# Editing an antibody Fv against an iron-molybdenum cofactor biosynthesis protein

The target is the dinitrogenase iron-molybdenum cofactor biosynthesis protein from Thermoprotei.

Target sequence: MKVAIATNRGGLDDEIADRFGRAPTFTIVEIDDTNHEIKRTYVVENPGSIAGSGAGIKAVQKLIEEGVSIAIGPNPGPNALVALESSGIRVYSYVGLKAREALEKVLQELRQA

Starting Fv, with VH and VL each numbered sequentially: VH: EVQLQQSGPELVKPGASVKISCKASGYNFLINQLNWVKQSHGKSLEWIGNIVPLASRTSYNQKFKGKATLTVDKSSTTAYMELRSLTSEDSAVYYCTRPVPPRSNQYYWGQGTTLTVSS VL: DIVMTQSHKFMSTSVGDRVSITCKASQDINSYLAWYQQKPGQSPKLLIYSASNRATGVPDRFTGSGSGTDFTFTISSVQAEDLAVYYCQQYFLQPLTFGGGTKLEIK

The predicted pose of the binder on its target:
């Protein structure tokens, strides 16, 4: 599975971005479905960060195209939240954490399921 | 208004294939996942899989891998499910459905397509 | 796969009664649970999502409660038109799975 984290510069040592739809980057993490180990990490630019309008929807379209199933970041705006959930992307909201810290919290929740 | 209009009932022989359509209107087809559900007579509902049209991203219930193939035609906003190598076990009502979105409260099922597989 | 169990296949009640239908998940699904009503000859209709939220246009006599593994759907005052099969469904993990259904009969 793939997890996207809203980030500024990108990477797991970066902080979670202040805004979901206009985050400068998404850090994408490929997770092994059986043991939840990180297989790969890469960074993509967020088209929503430079959008004149519809930033949230453009961000979600990028995550759909990347094959993301989980999104981590600050609370998305209403339109982005609806689009994430309607496309089957589960949302976890955190502020003030590093991307790695938020990822570990989400993975702990998934292991207990 | 949101509508999911399915193709009509099918009577087919064992071993054949069938392709059921689901025409969507009234919402953003490209970014909303569309699910397919099987309901056998006297039995509960079974999730077959889903598709997100924008990227043709599919997920399948393992039970239906090799049986069902989900596709879309983006220009006509139509989803398709092909069922292959039909047996009597495939006789059911099949639904296309839009899953529960937490904020919009809008949830829609197609009217169903009855498939009868008979020798 | 997450198994959803509705312990009663059939329930018989009278107009005006309170009825509760239970659904148990084989593992913690948080509140990712929906309740559907299916009347004879019709497609399922969503009544409750996120365990306790009524869908648009659903009368307030229909309520849902619970989280984790134990969920309850309640009709506070049954009406004649409530004759249907009621299904729970989890959407926490794929594959999405449904309960076996509970048929409510009105006398």
């Amino acid at each position: 599975m793939k997890v996207a984290i809203a980030t500024n510069r990108g990477g797991l040592d970066d902080e979670i971005a202040d805004r979901f739809g206009r985050a400068p980057t998404f850090t994408i993490v490929e997770i092994d479905d059986t043991n939840h180990e990180i297989k790969r990490t890469y960074v993509v630019e967020n088209p929503g960060s430079i959008a004149g309008s519809g930033a949230g929807i453009k961000a979600v379209q990028k995550l759909i195209e990347e094959g993301v199933s989980i999104a981590i970041g600050p609370n998305p705006g209403p339109n982005a939240l609806v689009a994430l959930e309607s496309s089957g992307i589960r949302v976890y909201s955190y502020v003030g954490l590093k991307a790695r810290e938020a990822l570990e919290k989400v993975l702990q929740e998934l292991r207990q399921a | 208004e949101v509508q999911l209009q399915q193709s009509g009932p099918e009577l087919v022989k064992p071993g054949a294939s069938v392709k059921i359509s689901c025409k969507a209107s009234g919402y953003n087809f490209l970014i909303n996942q569309l699910n397919w559900v099987k309901q056998s007579h006297g039995k509960s509902l079974e999730w077959i899989g889903n598709i997100v049209p924008l990227a043709s991203r599919t997920s399948y219930n393992q039970k239906f891998k090799g049986k069902a193939t989900l596709t879309v035609d983006k220009s006509s906003t139509t989803a398709y499910m092909e069922l292959r190598s039909l047996t009597s076990e495939d006789s059911a009502v099949y639904y296309c459905t839009r899953p529960v979105p937490p904020r919009s409260n809008q949830y829609y099922w197609g009217q169903g397509t009855t498939l009868t597989v008979s020798s | 796969d997450i198994v959803m169990t509705q312990s009663h296949k059939f329930m018989s009640t009278s107009v005006g009664d309170r009825v509760s239908i239970t659904c148990k998940a084989s593992q913690d699904i948080n509140s990712y649970l929906a309740w559907y009503q299916q009347k004879p000859g019709q497609s399922p209709k969503l009544l409750i999502y996120s365990a306790s939220n009524r869908a648009t246009g659903v009368p307030d006599r229909f309520t849902g409660s619970g989280s984790g593994t134990d969920f309850t759907f309640t009709i506070s005052s049954v009406q004649a038109e409530d004759l249907a099969v009621y299904y729970c469904q989890q959407y926490f993990l794929q594959p999405l799975t449904f309960g076996g259904g509970t048929k409510l009969e009105i006398k």

Every structure and outcome described here is a computed prediction, and none has been measured in an experiment.

## CDR-H1, CDR-H2 and CDR-L1

Introducing VH Leu54 to Ile and VL Tyr32 to Phe lowers the binder's predicted affinity for the target. Both edits are conservative: one moves a branch point and the other removes a hydroxyl. Neither the starting Fv nor this mutant can be placed reliably on the target, so contacts cannot explain the drop. The starting Fv remains the working design, on which the next edits are made.

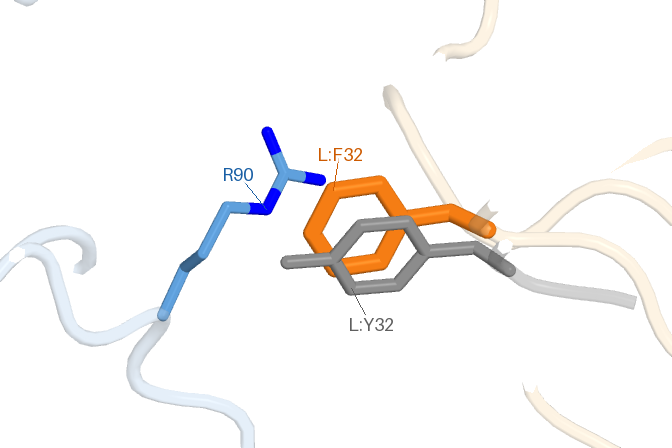
VL Tyr32 to Phe near target Arg90, with the old side chain in gray, the new one in orange and the target residue in blue. The close-ups each come from a single predicted structure, whose polar contacts are dashed; the text counts only contacts that most of the models share.

Looking at VH Ile31 to Thr, Leu54 to Phe and Arg57 to Tyr together, the predicted binding verdict is unfavorable. The mutant makes CDR-H1 more polar and gives CDR-H2 two aromatic rings at the cost of a positive charge. Its position on the target is also uncertain, which leaves the cause open. The edits are dropped.

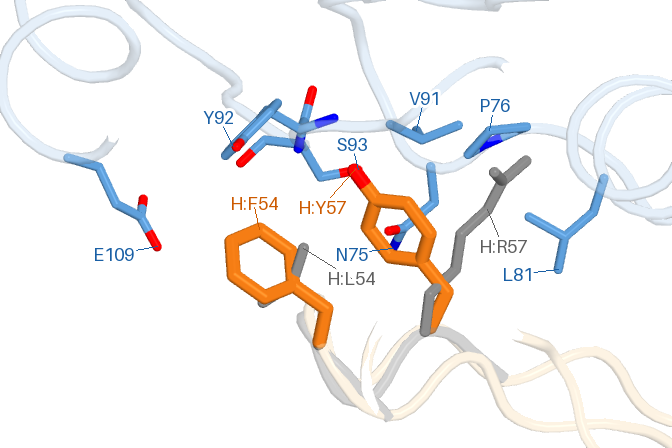
VH Arg57 to Tyr and Leu54 to Phe, with the old binder laid onto the new pose, near target residues including Asn75, Leu81, Tyr92 and Glu109.

According to the prediction, VH Asn32 to Ser makes the binder far better at holding the target. The Fv now takes up a defined position, in which Ser32 of CDR-H1 only grazes target Ser86. So light a contact hardly explains so large a gain. A plausible inference is that the shorter side chain lets the surrounding loops settle against the helix that carries target Ser86. This mutant becomes the working design.

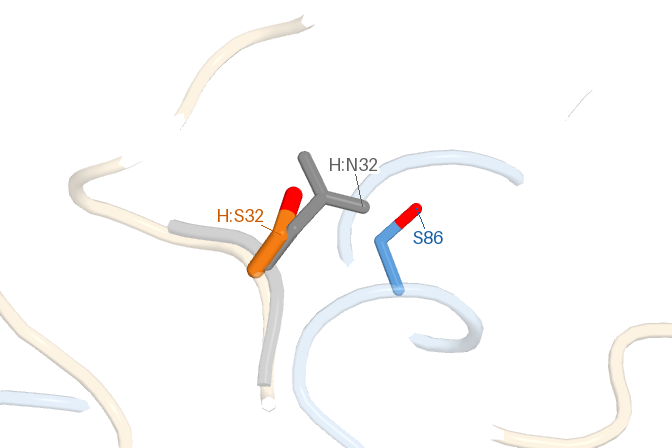
VH Asn32 to Ser beside target Ser86.

## CDR-H3 and target Glu85

For the VH Arg103 to His mutant, the computed verdict is that the edit is inconsequential. The arginine rests against target Val82 and forms a salt bridge with target Glu85, whereas the histidine lies against that glutamate and hydrogen-bonds to it. One polar interaction seems to stand in for the other, suggesting that a full positive charge is not essential here. The working design keeps Arg103.

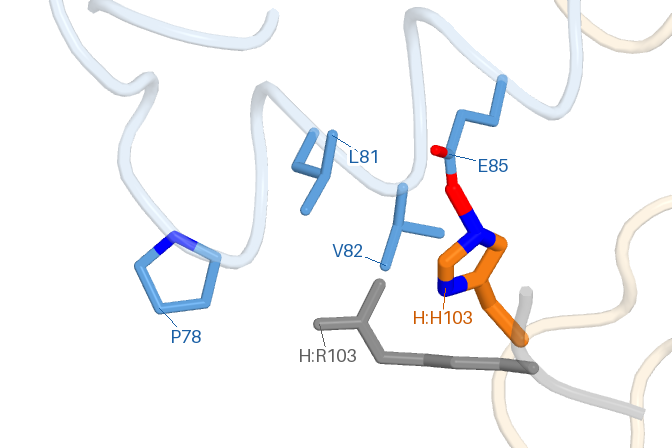
VH Arg103 to His with target Pro78, Leu81, Val82 and Glu85.

Next comes VH Pro101 to Val, and predicted affinity for the target is maintained. The proline only brushes target Glu85, while the valine sits against both Glu85 and Ser86. VH Gln33 also gains a contact with target Gly88. The extra contact brings no clear benefit, so the edit is set aside.

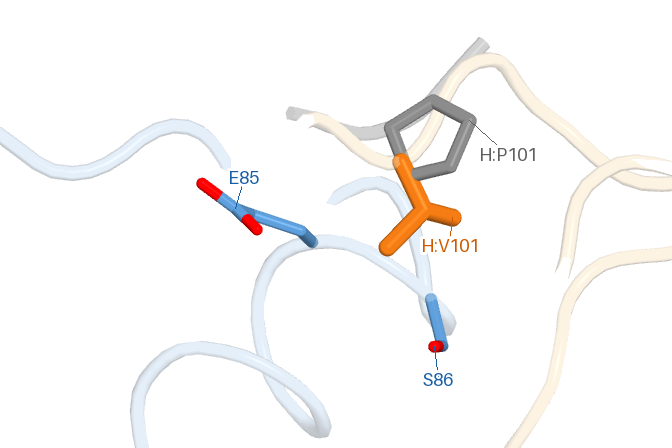
VH Pro101 to Val beside target Glu85 and Ser86.

## The loops around target Ile64 and Ser86

Introducing VH Val52 to Ile, Leu54 to Arg and Arg98 to Leu sharply lowers predicted affinity. In the working design, VH Val52 and Leu54 both lie against target Ile64, with Leu54 also reaching target Gln61, while VH Arg98 just skims target Ser86. The mutant has no dependable placement. Putting a charge onto a hydrophobic patch is one likely cost, although crowding at VH 52 or a disturbed base of CDR-H3 could also contribute. None of the edits is kept.

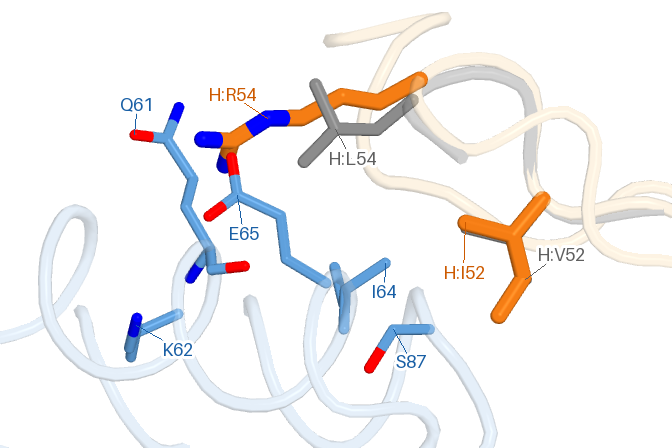
VH Leu54 to Arg and Val52 to Ile, with the mutant laid onto the earlier design's pose, near target Gln61, Lys62, Ile64, Glu65 and Ser87.

Looking at VH Ser32 to Tyr, the modelled binding verdict is unfavorable. The ring presses against target Ala83 and Ser86, where serine makes little contact. VH Leu54 gains a contact with target Glu65, and VH Pro101 and the backbone of VH Arg103 engage target Glu85.

However, VH Ile31 loses target Ala83, and target Arg90 loses both its hydrogen bond with the VL Tyr91 backbone and its packing with VL Phe92. The bulky ring appears to make its own contacts by shifting others, even in the opposite chain. Ser32 stays.

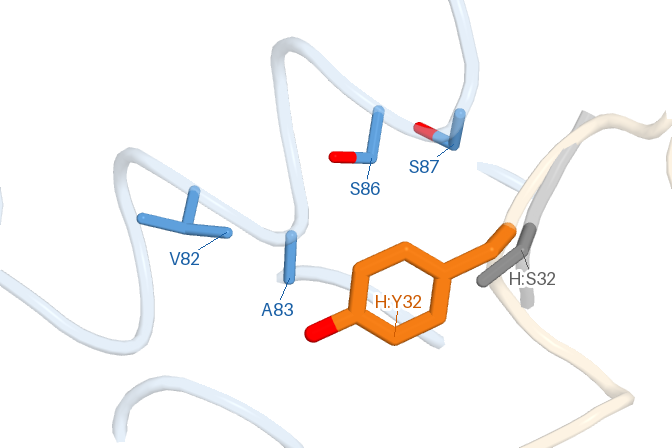
VH Ser32 to Tyr with target Val82, Ala83, Ser86 and Ser87.

According to the prediction, combining VH Arg57 to Tyr, VH Pro99 to Leu and VL Tyr32 to Asp makes the binder much worse at holding the target. Beforehand, VH Arg57 lies on target Gly67 and hydrogen-bonds to the backbone of target Val68, VH Pro99 meets target Ser86, and VL Tyr32 rests against target Arg90. Afterwards, no reliable arrangement emerges. An aspartate might look a natural partner for that arginine, but it does not rescue a mutant that alters separate parts of the interface at once. The working design is unchanged.

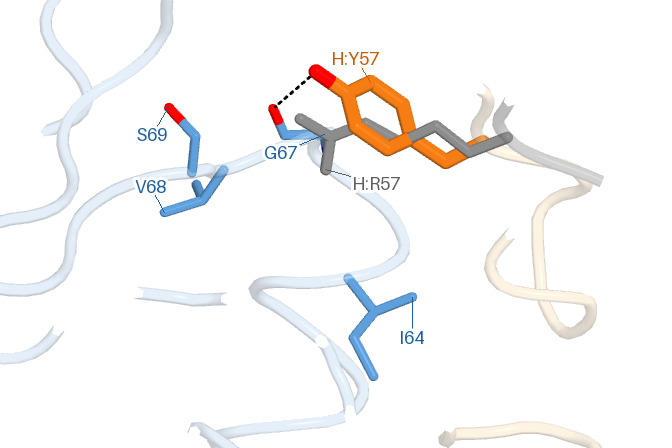
VH Arg57 to Tyr near target Ile64, Gly67, Val68 and Ser69.

For the mutant with VH Ile31 to Phe, VH Arg103 to Tyr and VL Tyr91 to Met, the computed verdict is strongly detrimental. In the working design, VH Ile31 fits against target Ile64 and Ala83, VH Arg103 pairs with target Glu85, and the VL Tyr91 backbone bonds to target Arg90. The mutant cannot be positioned with confidence. The new rings may fit poorly against the target's helices, but no single edit can be blamed, and all are discarded.

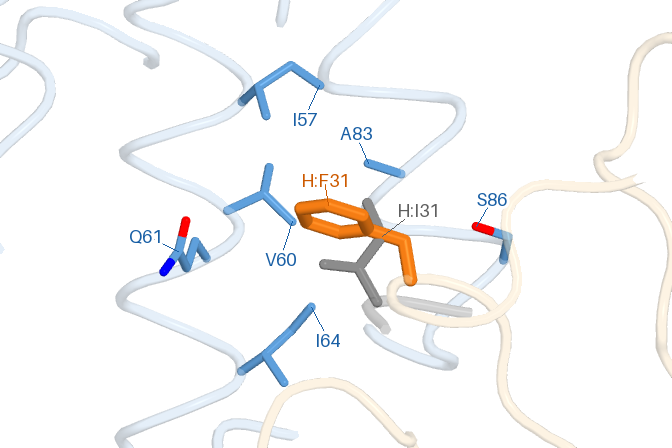
VH Ile31 to Phe among target Ile57, Val60, Gln61, Ile64, Ala83 and Ser86.

## The loops along target Glu85 to Arg90

With VH Pro101 to Val, Pro102 to Gln and Arg103 to His, predicted affinity for the target is greatly improved. Val101 turns a glancing contact with target Glu85 into a close one. Gln102 bonds to that glutamate through its backbone, where the proline has no lasting contact. His103 gives up the arginine's salt bridge but lies against target Leu81 and Glu85, bonding to the latter through both side chain and backbone. Elsewhere, VH Ser104 meets target Val82, VH Ile31 trades target Ala83 for Ile57, and VL Tyr91 loses its bond to target Arg90.

The edits at VH 101 and 103 are each neutral alone, so the gain points to Gln102 or to the combination. Proline has no backbone NH and restricts a loop's shape, so replacing both prolines may let CDR-H3 turn its hydrogen-bond donors toward the carboxylate. All three edits enter the working design.

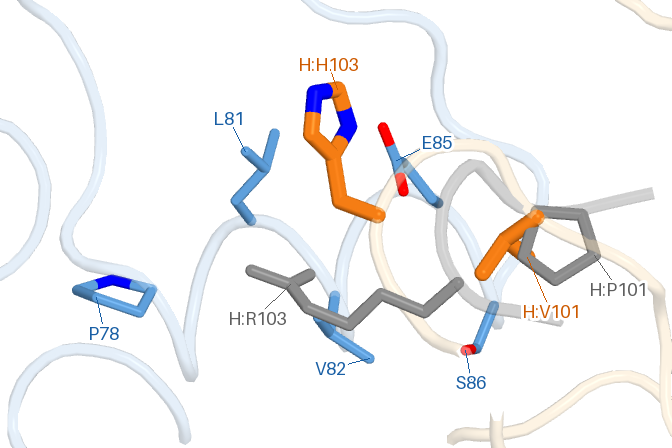
VH Arg103 to His and Pro101 to Val with target Pro78, Leu81, Val82, Glu85 and Ser86.

Introducing VH Ser32 to Asp and Gln33 to Met greatly lowers the expected affinity. Asp32 presses more closely on target Ser86 than serine does. Met33 retains the glutamine's backbone bond to target Ser86 and its contact with Ser87, and adds packing against Ser86. VH Arg57 switches its hydrogen bond from the backbone of target Ile64 to that of Ser87. These contacts do not obviously account for the loss, though partly burying an unpaired charge at VH 32 could be costly. Neither edit is retained.

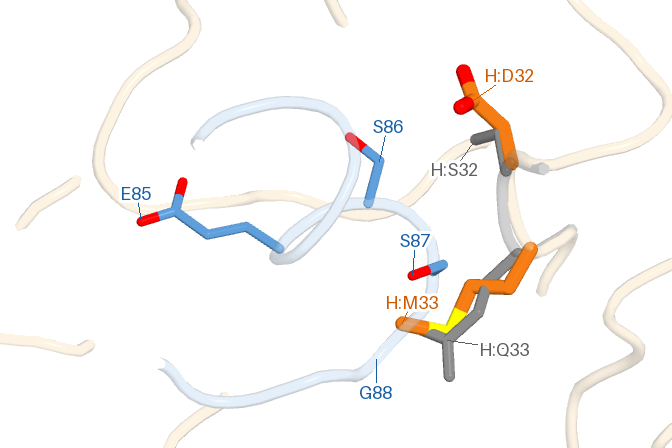
VH Gln33 to Met and Ser32 to Asp beside target Glu85, Ser86, Ser87 and Gly88.

Looking at VH Ser32 to Gly with VL Tyr91 to Lys and VL Phe92 to Ser, the predicted binding verdict is very unfavorable. In the working design, VL Phe92 lies against target Arg90 and bonds to it through its backbone, while VL Tyr91 touches it lightly. The mutant loses any clear placement. It removes aromatic surface and adds a positive charge near that arginine, and glycine may also loosen CDR-H1 beside target Ser86. These possible costs cannot be separated, and the edits are dropped.

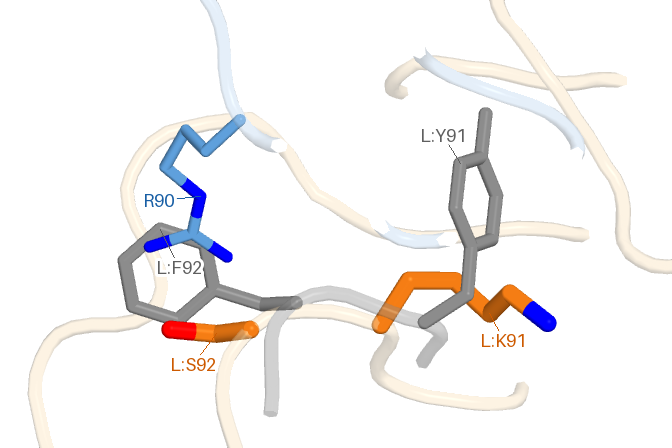
VL Phe92 to Ser and Tyr91 to Lys near target Arg90.

According to the prediction, VH Ser32 to Asn with VH Val101 to Thr makes the binder far worse at holding the target. Asn32 gains a hydrogen bond to target Ser86, and Thr101 still lies against target Glu85. Yet VH Pro99 loses target Ser86, VH Gln102 loses its backbone bond to target Glu85, and VH Arg57 moves its bond from target Ile64 to Val68. The result agrees with the earlier preference for serine over asparagine, although the threonine may share the blame. The working design stays as it is.

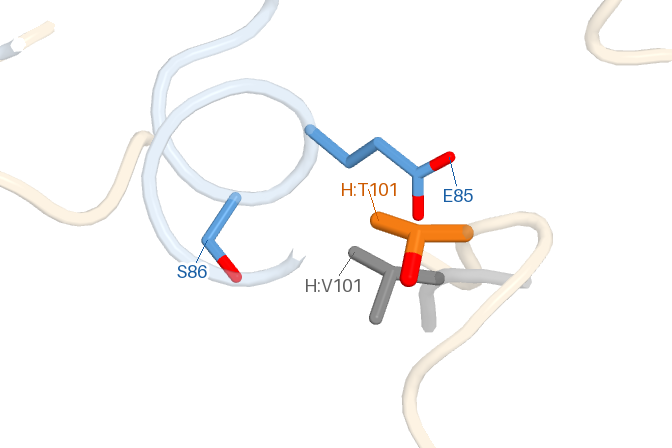
VH Val101 to Thr beside target Glu85 and Ser86.

## CDR-L1 and the VH loops

For the mutant with VH Leu54 to Met, VH Pro99 to Tyr and VL Tyr32 to Lys, the computed verdict is strongly detrimental. Methionine preserves the leucine's contacts with target Gln61 and Ile64, but neither VH Tyr99 nor VL Lys32 keeps a consistent hold on the target. The proline's contact with target Ser86 is gone, as is the packing of VL Phe92 against target Arg90, and VH Ile31 slips from target Ile57 and Gln61 to Ala83. A reshaped CDR-H3 and repulsion between the lysine and target Arg90 are both possible causes. The edits are not carried forward.

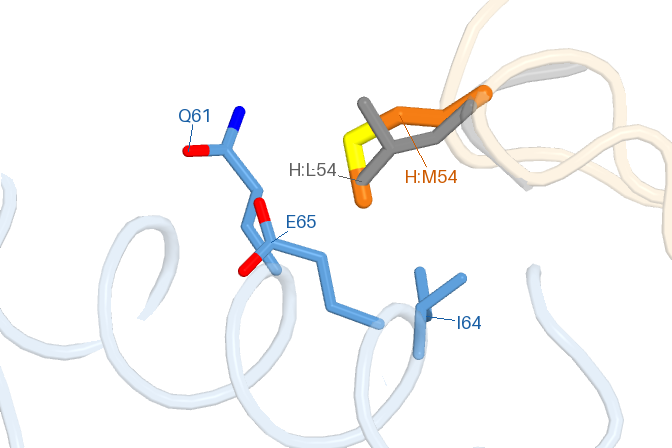
VH Leu54 to Met with target Gln61, Ile64 and Glu65.

With VH Tyr107 to Gly and VL Asn30 to Arg, predicted affinity for the target is improved. Neither original residue makes a persistent contact, and nor does the glycine. VL Arg30 forms a salt bridge with target Glu109, though it also comes near the like charge of target Arg90. Meanwhile, VH Val101 settles against target Ser86 and VH Gln106 hydrogen-bonds to it. The gain could come from the new charge pair, from a CDR-H3 adjustment allowed by glycine, or from both. Both edits join the working design.

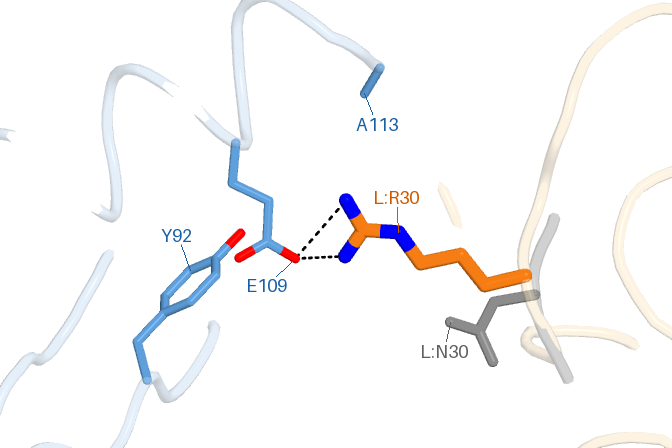
VL Asn30 to Arg near target Tyr92, Glu109 and Ala113.

Introducing VH Gln33 to Pro steeply lowers predicted affinity. Gln33 rests against target Ser87 and shares a backbone-to-backbone hydrogen bond with target Ser86, whereas the mutant finds no well-defined position. Proline cannot donate a backbone hydrogen bond and constrains the loop, so disruption of that link is a likely explanation. Gln33 stays.

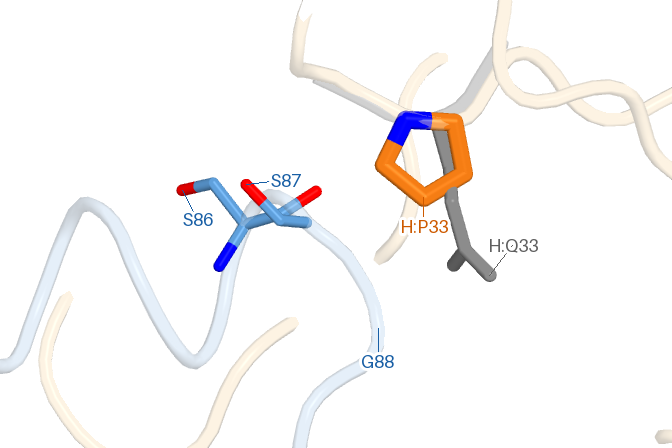
VH Gln33 to Pro beside target Ser86, Ser87 and Gly88.

## The whole interface

The best design overall carries VH Asn32 to Ser, Pro101 to Val, Pro102 to Gln, Arg103 to His and Tyr107 to Gly, together with VL Asn30 to Arg. It is predicted to bind far better than the starting Fv, with a confidently modelled interface.

Final sequence: VH: EVQLQQSGPELVKPGASVKISCKASGYNFLISQLNWVKQSHGKSLEWIGNIVPLASRTSYNQKFKGKATLTVDKSSTTAYMELRSLTSEDSAVYYCTRPVVQHSNQGYWGQGTTLTVSS VL: DIVMTQSHKFMSTSVGDRVSITCKASQDIRSYLAWYQQKPGQSPKLLIYSASNRATGVPDRFTGSGSGTDFTFTISSVQAEDLAVYYCQQYFLQPLTFGGGTKLEIK

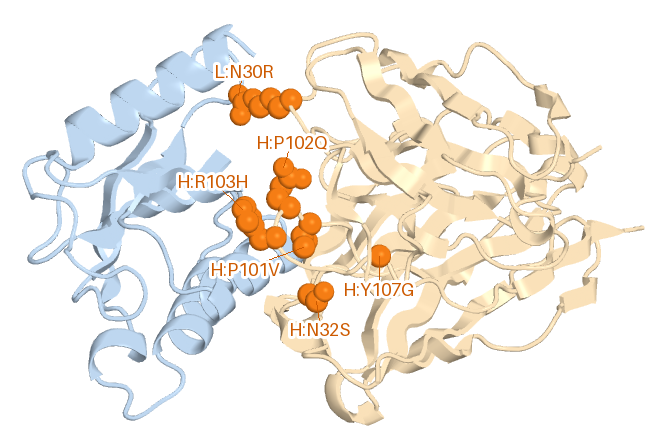
The whole final complex, with the target in pale blue, the binder in pale orange and the side chains that differ from the start as orange spheres.

The predictions favor a binder that fits closely along the target helix from Leu81 to Ser87, using its backbone as well as its side chains. In CDR-H1, that means a small serine at VH 32 and a backbone at VH 33 that can bond to target Ser86. In CDR-H3, VH Pro99, Val101 and Gln106 meet the same serine, while VH Val101, Gln102 and His103 surround target Glu85 with packing and hydrogen bonds.

On the neighboring helix, the favored design covers target Ile64 with the aliphatic VH Ile31, Val52 and Leu54, and VH Arg57 bonds to its backbone. Aromatic VL Tyr32 and Phe92 lie against target Arg90, and a long, positive side chain at VL 30 reaches target Glu109. These preferences are less certain, because they rest on combined edits.

The predictions argue most directly against asparagine or tyrosine at VH 32 and proline at VH 33. More tentatively, they disfavor charge at VH 32 or 54, larger residues at VH 99, and removal of the aromatic rings around target Arg90. An added contact is favored only when it suits the fit of the interface as a whole.